Biochemist: The target is ADP-ribosylation factor-like protein 2: MGFLTFYRKRKKKDRELRILLLGLDNAGKSSTLCRIFEESPENIAPTFGFLIRSWVSENHLIHFWDIGGQCSLRPFWQNYFEKTDGIIWVVDGSDIDRFEEHVREFRNILQDVRIQGVSVLVLVNKRDLYTDAEEKIHRDAISKISSEIKVLASSAFRGSGITAGLSWLISDIEKRTV

The starting minibinder is: GDRLPEFLKFIGEQYMDVLRASVLFRARKRRGEVSPEDEAAHEATYAARLAELDRITSSPEGIALRQELQRRLEAAN

Here is the predicted structure of the unmutated complex.
Amino acid sequence: MGFLTFYRKRKKKDRELRILLLGLDNAGKSSTLCRIFEESPENIAPTFGFLIRSWVSENHLIHFWDIGGQCSLRPFWQNYFEKTDGIIWVVDGSDIDRFEEHVREFRNILQDVRIQGVSVLVLVNKRDLYTDAEEKIHRDAISKISSEIKVLASSAFRGSGITAGLSWLISDIEKRTV
Amino acid sequence: GDRLPEFLKFIGEQYMDVLRASVLFRARKRRGEVSPEDEAAHEATYAARLAELDRITSSPEGIALRQELQRRLEAAN
């Protein structure tokens, strides 16, 4: 068996994805996860500042790592970068007062060398609570940082944008792993 | 160094392993691919894995690290 043949067989066999769900506190990360699962997720109650929820589809096993967004927990975010296939950055699109804070924290994440090659999706959450003008502010800020980052409006309340975002993210992850 | 980040990473990997097995088993069960023997074996393995995680997190080190995490969370508030 040649190396390339062995490598390709292992890549096909290992369709297991790890996705970090990050964002400031109160951005709606937990609500977003609840809209992804078709059945109640199996929970391991977090006694250590994170929650992992896993989901399987026909083609993928996906582990979502919901790391706490409180200021005191942000230093632990990079703890999980090395093994991550994708990041979902969840933003409260209606909270303009924290706009500069979320952009700063997001930029800090993207500067970390350990996430080079990691697929990044931004969900501007709570679409039911903000205007088209507010959406544009968030889109423009993220576009200035990188054109490779997908930005979607979402509403965990209405269930919009989340499935499309996840589908894009999985596809982008697969494009990068060849 | 700071032992807390290393412990959090380790514990997260262990919980992910338990979730992997559980999610894959539930998928097999939805497809009708699970015998009563398969289910009994899964339940025993799942219980054993959770018991081991409980032992680790309830150890003196696990308790001390949980308390340290709580202190850092409270100091930020």
């Amino acid at each position: 068996m040649g190396f390339l043949t062995f490598y390709r067989k292992r890549k096909k066999k290992d369709r297991e994805l790890r996705i970090l769900l990050l964002g400031l506190d109160n951005a709606g990360k937990s609500s977003t996860l609840c809209r992804i699962f078709e059945e109640s997720p199996e929970n391991i109650a977090p006694t250590f500042g994170f929650l992992i929820r896993s989901w399987v589809s026909e083609n993928h096993l996906i582990h979502f790592w919901d790391i706490g967004g409180q200021c005191s927990l942000r230093p632990f975010w990079q703890n999980y970068f090395e093994k991550t296939d994708g990041i979902i950055w969840v933003v409260d699109g209606s909270d303009i007062d924290r706009f500069e804070e979320h952009v700063r924290e997001f930029r800090n994440i993207l500067q970390d060398v350990r996430i080079q090659g990691v697929s990044v999706l931004v969900l501007v959450n709570k679409r039911d609570l903000y205007t088209d003008a507010e959406e544009k502010i968030h889109r423009d800020a993220i576009s200035k940082i990188s054109s490779e980052i997908k930005v979607l409006a979402s509403s965990a309340f209405r269930g919009s944008g989340i499935t499309a975002g996840l589908s894009w993210l999985i596809s982008d992850i697969e494009k990068r792993t060849v | 160094g700071d032992r807390l980040p290393e412990f959090l990473k380790f514990i997260g990997e262990q919980y992910m392993d338990v979730l992997r097995a559980s999610v894959l088993f539930r998928a097999r069960k939805r497809r009708g691919e699970v015998s009563p023997e398969d289910e009994a074996a899964h339940e025993a393995t799942y219980a054993a894995r959770l018991a081991e995680l409980d032992r680790i997190t309830s150890s003196p080190e696990g308790i001390a690290l949980r308390q340290e995490l709580q202190r850092r969370l409270e100091a930020a508030n």

Where do they meet?

Structural biologist: The binder's first helix lies across the target's strands, near Arg18, Ile52, His63 and Trp65. Its first and third helices flank the target's loop residue Phe48 and approach a helical patch around Leu73 and Phe76. Nothing here comes from an assay, and all structures and effects on binding are computed.

Biochemist: What happens with p.Pro5Val/p.Arg20Leu?

Structural biologist: It is predicted to diminish binding severely. In the starting design, the first baseline, binder Pro5 makes a backbone hydrogen bond to target Asn79, while binder Arg20 rests against target Leu61 and forms a salt bridge with Glu16. Leucine cannot pair with that acid, but the mutant has no reliable bound structure, so the cause stays open.

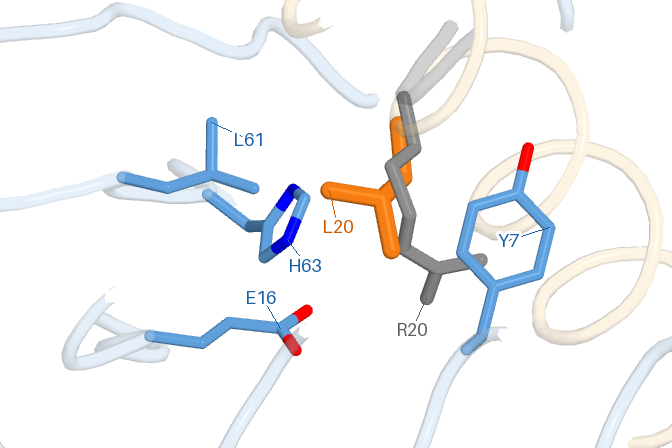
The p.Arg20Leu edit near target Glu16, Leu61 and His63, with the old side chain gray, the new one orange and target residues blue. Dashes in these pictures mark polar contacts in a single prediction; the text counts only contacts that most of the models share.

Biochemist: And p.Glu6Asp/p.Leu73Val?

Structural biologist: This mutant is predicted to bind more tightly and becomes the baseline. Binder position 6 has no lasting target contact with either acid. In the third helix, the smaller valine still meets the target's own Leu73 but lets go of Ser72. These contacts don't explain the gain.

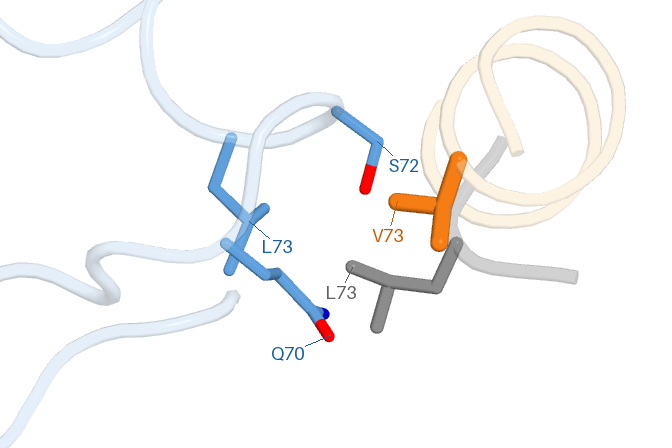
The p.Leu73Val edit beside target Gln70, Ser72 and Leu73.

Biochemist: What about p.Glu13Gly/p.Met16Ile/p.Val23Met?

Structural biologist: Predicted binding is far weaker, and the binder cannot be placed with confidence. All three sit in its first helix. In the baseline, Glu13 pairs with target Arg18 and Lys83, Met16 lies against target Arg18, His63 and Trp65, and Val23 meets target Glu42, Ser54, Val56 and Leu61. Glycine removes a charge and tends to loosen helices, but any of the edits could be responsible.

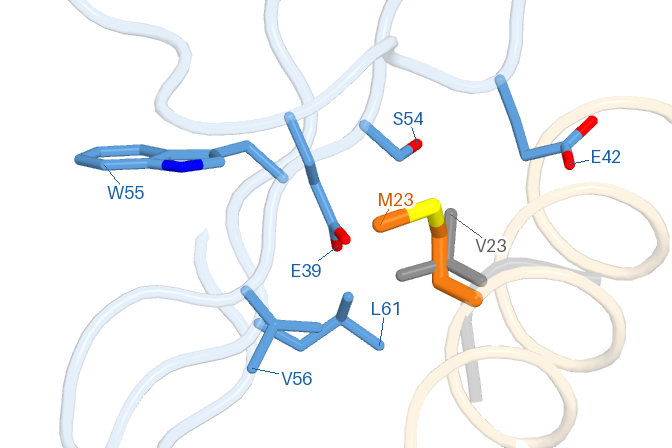
The p.Val23Met edit among target Glu42, Ser54, Val56 and Leu61.

Biochemist: How does p.Met16Gln/p.Leu69Phe fare?

Structural biologist: The pair is predicted to boost binding, and both edits enter the baseline. Binder Gln16 keeps methionine's packing against target His63 and Trp65 and adds hydrogen bonds to Arg18 and Trp65. In the third helix, Leu69 reached only target Phe48, whereas Phe69 also covers target Leu73 and Phe76. An amide among polar groups and a ring in a greasy patch could each help, even though binder Leu4 and Thr57 lose their contacts.

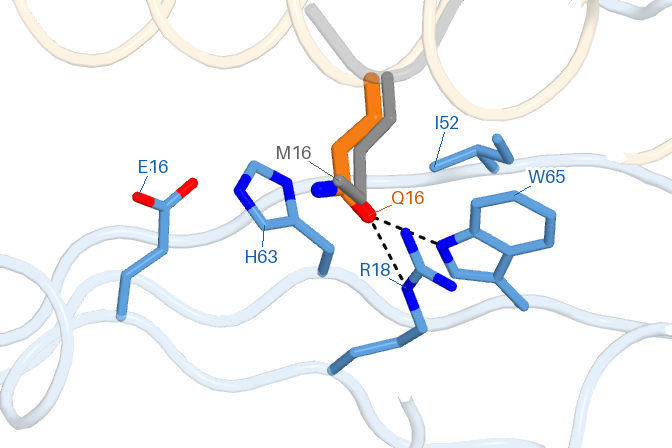
The p.Met16Gln edit near target Arg18, His63 and Trp65.

Biochemist: What does p.Phe7Leu/p.Val73Phe do?

Structural biologist: It is predicted to bind much more weakly. Binder Phe7 lies against target Phe48, a contact leucine fails to hold. Binder Val73 only grazes target Ser72, Leu73 and Phe76, and the phenylalanine settles against target Gln70 instead. Lost aromatic packing and awkward bulk are both plausible causes.

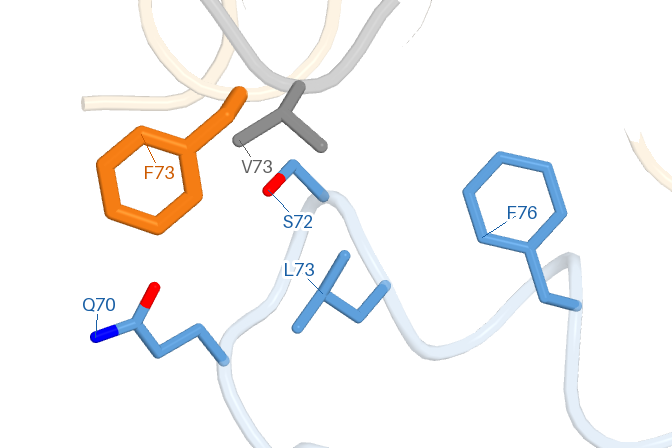
The p.Val73Phe edit with target Gln70, Ser72, Leu73 and Phe76.

Biochemist: And p.Arg20Lys/p.Gln70Leu?

Structural biologist: Predicted binding is essentially unchanged, so the baseline stays. Like arginine, binder Lys20 lies along target Leu61 and forms the salt bridge to Glu16, suggesting that either long, positive side chain serves. Binder position 70 has no persistent target contact before or after.

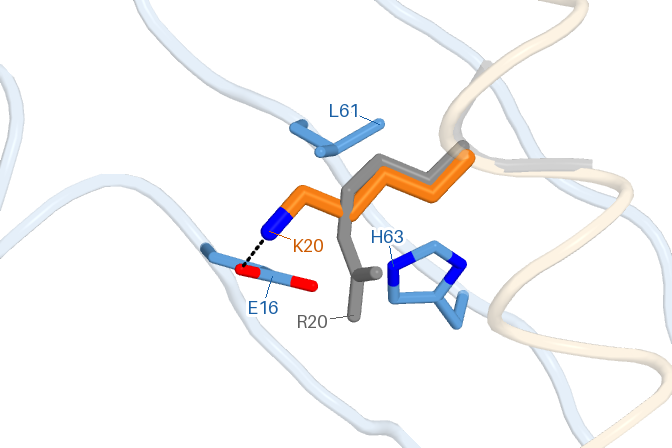
The p.Arg20Lys edit near target Glu16, Leu61 and His63.

Biochemist: What comes of p.Gln16Asn/p.Val73Glu?

Structural biologist: These edits are predicted to diminish binding sharply. Binder Asn16 still hydrogen-bonds to target Trp65, but trades Arg18 for His63, perhaps because it is a carbon shorter. Binder Glu73 makes only glancing contact and brings a charge near the target's hydrophobic Leu73. Either could be costly.

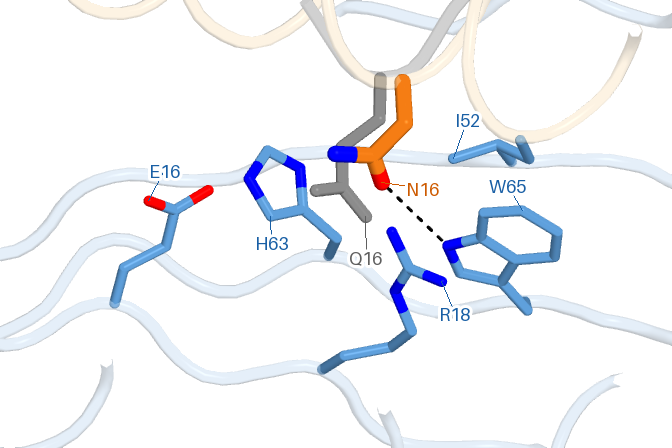
The p.Gln16Asn edit among target Arg18, His63 and Trp65.

Biochemist: How about p.Glu13Phe/p.Gln16Lys?

Structural biologist: Far weaker binding is predicted. Binder Phe13 leans on target Arg18 and Trp65, but the salt bridges to Arg18 and Lys83 are gone. Binder Lys16 fits against target Ile52, His63 and Trp65 without glutamine's hydrogen bonds. Together they remove a negative charge and add a positive one beside basic target residues, which packing probably cannot offset.

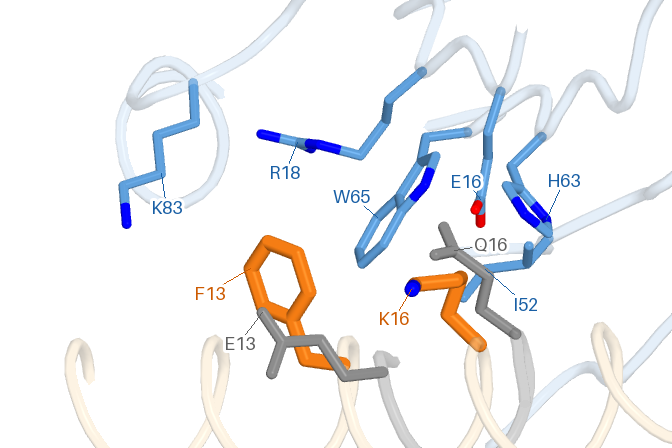
The p.Glu13Phe/p.Gln16Lys edits near target Arg18, His63, Trp65 and Lys83.

Biochemist: And p.Glu13His/p.Val23Ala/p.Ala76Leu?

Structural biologist: This mutant is predicted to bind more weakly. Binder His13 touches target Trp65 in place of the salt bridges, and binder Gln16 loses its hydrogen bond to target Arg18. Binder Ala23 keeps target Ser54 but falls short of Val56. Binder Leu76 adds target Pro75 to its Ser72 contact, apparently too little to compensate.

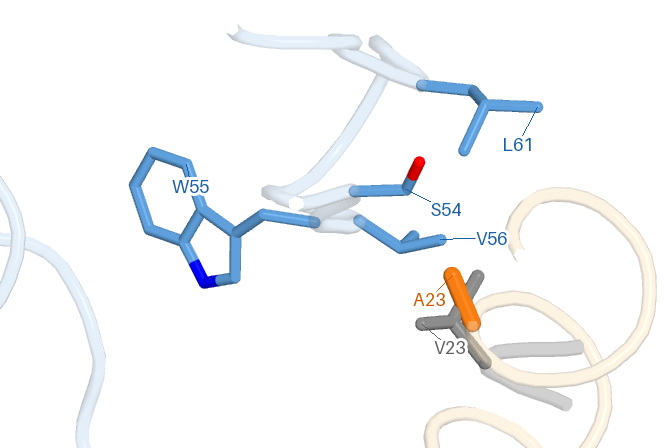
The p.Val23Ala edit facing target Ser54, Trp55 and Val56.

Biochemist: What is the effect of p.Lys9Arg/p.Leu19Ser/p.Asn77Gln?

Structural biologist: They are predicted to boost binding, and all three join the baseline. Binder Arg9 retains lysine's packing on target Asn79 and Tyr80 and adds a hydrogen bond to the Asn79 backbone. Binder Ser19 gives up leucine's contacts with target Glu42 and Ile52 and hydrogen-bonds to the backbone and side chain of Ser54. A small hydroxyl may suit that strand's exposed polar groups, though its contribution isn't isolated. The binder's terminal residue just brushes target Ser72 either way.

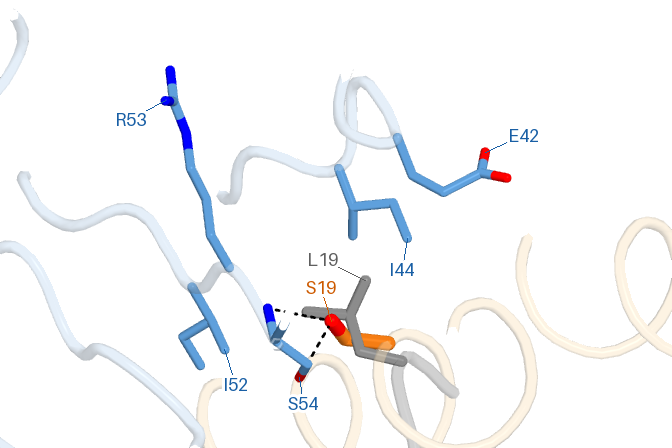
The p.Leu19Ser edit near target Glu42, Ile52 and Ser54.

Biochemist: What about p.Ser19Tyr/p.Arg66Tyr?

Structural biologist: A large loss of binding is predicted. Binder Tyr19 abandons target Ser54, hydrogen-bonding to the backbones of Glu42 and Ile52 and lying against Ile44. Its bulk may disturb the neighbors, since binder Tyr15 loses target Pro46. In the third helix, Tyr66 touches target Thr47 and Phe48 but lacks arginine's hydrogen bond to Thr47.

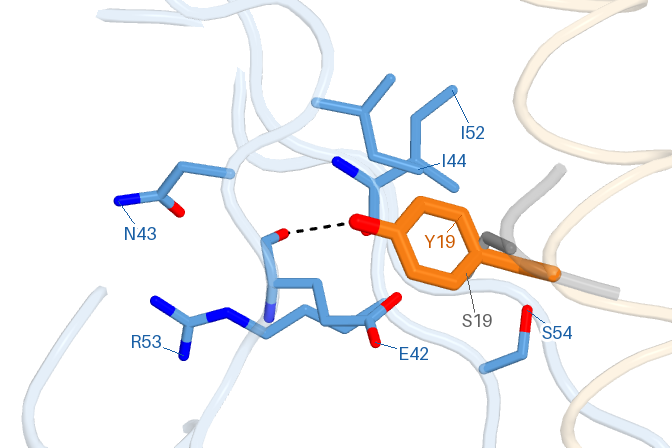
The p.Ser19Tyr edit among target Glu42, Ile44, Ile52 and Ser54.

Biochemist: And p.Val18Ile/p.Arg66Gln?

Structural biologist: Binding is predicted to stay about level, and neither edit is kept. Binder Val18 merely skims target Ile44, and isoleucine makes no stable contact. Binder Gln66 stays against target Phe48 without the hydrogen bond to Thr47. That bond therefore looks dispensable, and its loss is unlikely to explain the previous mutant.

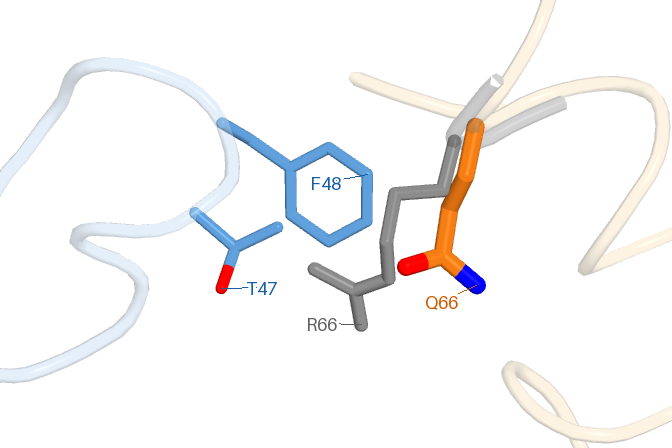
The p.Arg66Gln edit beside target Thr47 and Phe48.

Biochemist: How does p.Leu8Phe/p.Ser22Ala/p.Ala27Phe compare?

Structural biologist: It is predicted to diminish binding. Binder Phe8 keeps target Phe48 but exchanges Phe76 for Tyr80, while binder Arg9 loses Tyr80, so the ring may crowd its neighbor. Binder position 22 stays clear of the target, and binder Phe27 turns a faint touch on target Val56 into real packing. Added contact evidently needn't mean a better fit.

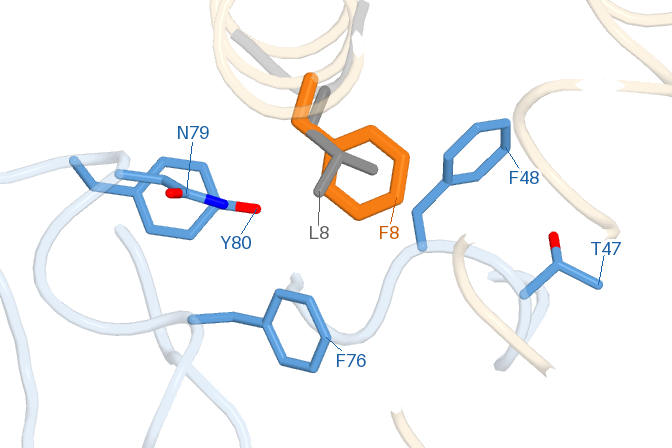
The p.Leu8Phe edit among target Phe48, Phe76 and Tyr80.

Biochemist: What happens with p.Arg30Ile/p.Val73Ile?

Structural biologist: The prediction shows little change in binding, so the baseline holds. Binder Ile30 gives up arginine's salt bridge to target Glu39, while binder Ile73 sits more firmly than valine against target Leu73. Both changes may be minor, or they may cancel.

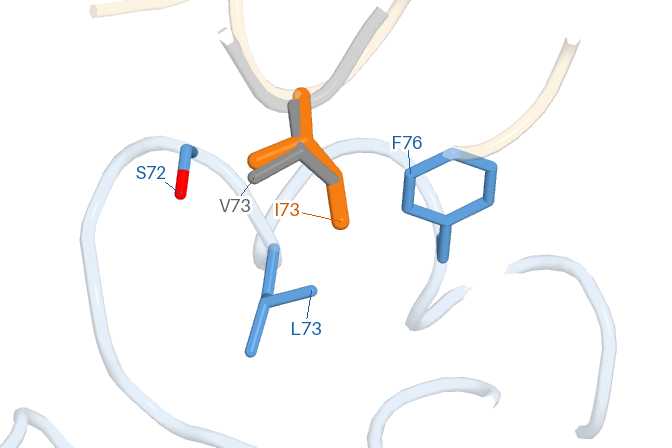
The p.Val73Ile edit near target Ser72, Leu73 and Phe76.

Biochemist: And p.Arg20Val/p.Val73Ile?

Structural biologist: This one is predicted to bind far more weakly. Binder Val20 keeps target His63 but loses Leu61 and the Glu16 salt bridge. Binder Ile73 meets target Ser72 and Leu73. Because that isoleucine was tolerated in the preceding mutant, position 20 is the likelier cause, which fits the earlier results with leucine and lysine there.

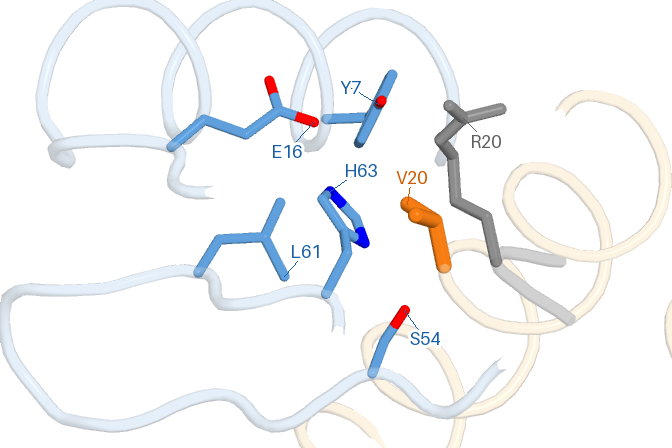
The p.Arg20Val edit near target Glu16, Leu61 and His63.

Biochemist: What does p.Arg9Lys/p.Tyr15Leu give?

Structural biologist: Predicted binding hardly moves, and the baseline is retained. Binder Lys9 still lies against target Asn79 and Tyr80, replacing the backbone hydrogen bond with a salt bridge to target Glu82. Binder Leu15 keeps target Ile44 but loses Pro46. Both positions seem to allow some latitude.

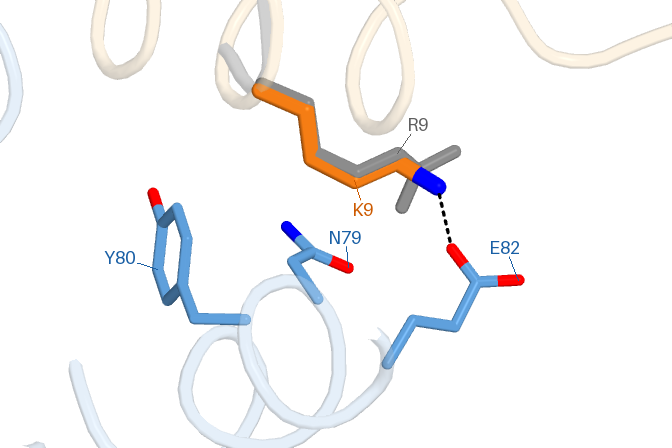
The p.Arg9Lys edit beside target Asn79, Tyr80 and Glu82.

Biochemist: Which design comes out best overall?

Structural biologist: The one carrying p.Glu6Asp/p.Lys9Arg/p.Met16Gln/p.Leu19Ser/p.Leu69Phe/p.Leu73Val/p.Asn77Gln. It is predicted to bind far more tightly than the start, with a confidently modelled interface.

Its sequence is: GDRLPDFLRFIGEQYQDVSRASVLFRARKRRGEVSPEDEAAHEATYAARLAELDRITSSPEGIALRQEFQRRVEAAQ

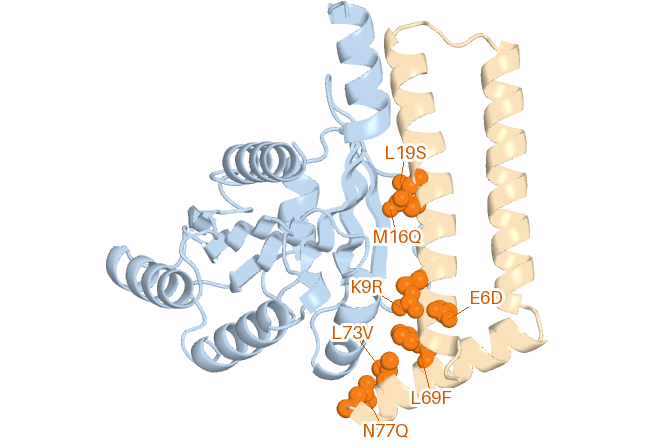
The whole final complex, with the target pale blue, the binder pale orange and side chains that differ from the start as orange spheres.

Biochemist: So what does this target want from a binder?

Structural biologist: The predictions favor a polar face along the first helix: Glu13 for target Arg18 and Lys83, Gln16 for target Arg18 and Trp65, a small Ser19 for target Ser54, and arginine or lysine at 20 for target Glu16. Binder position 9 takes either of those bases near target Asn79 and Tyr80, and binder Val23 supplies compact packing against target Val56.

They also favor hydrophobic cover for target Phe48 and Phe76, from binder Phe7, Leu8 and Phe69, with valine or isoleucine at binder position 73. The binder's polar contacts from positions 30 and 66 look less essential.

They disfavor removing the binder's charges at 13 or 20, asparagine or lysine at 16, aromatic bulk at 8, 19 or 73, and an acid at 73. Every mutant combines edits, so each of these preferences remains an inference.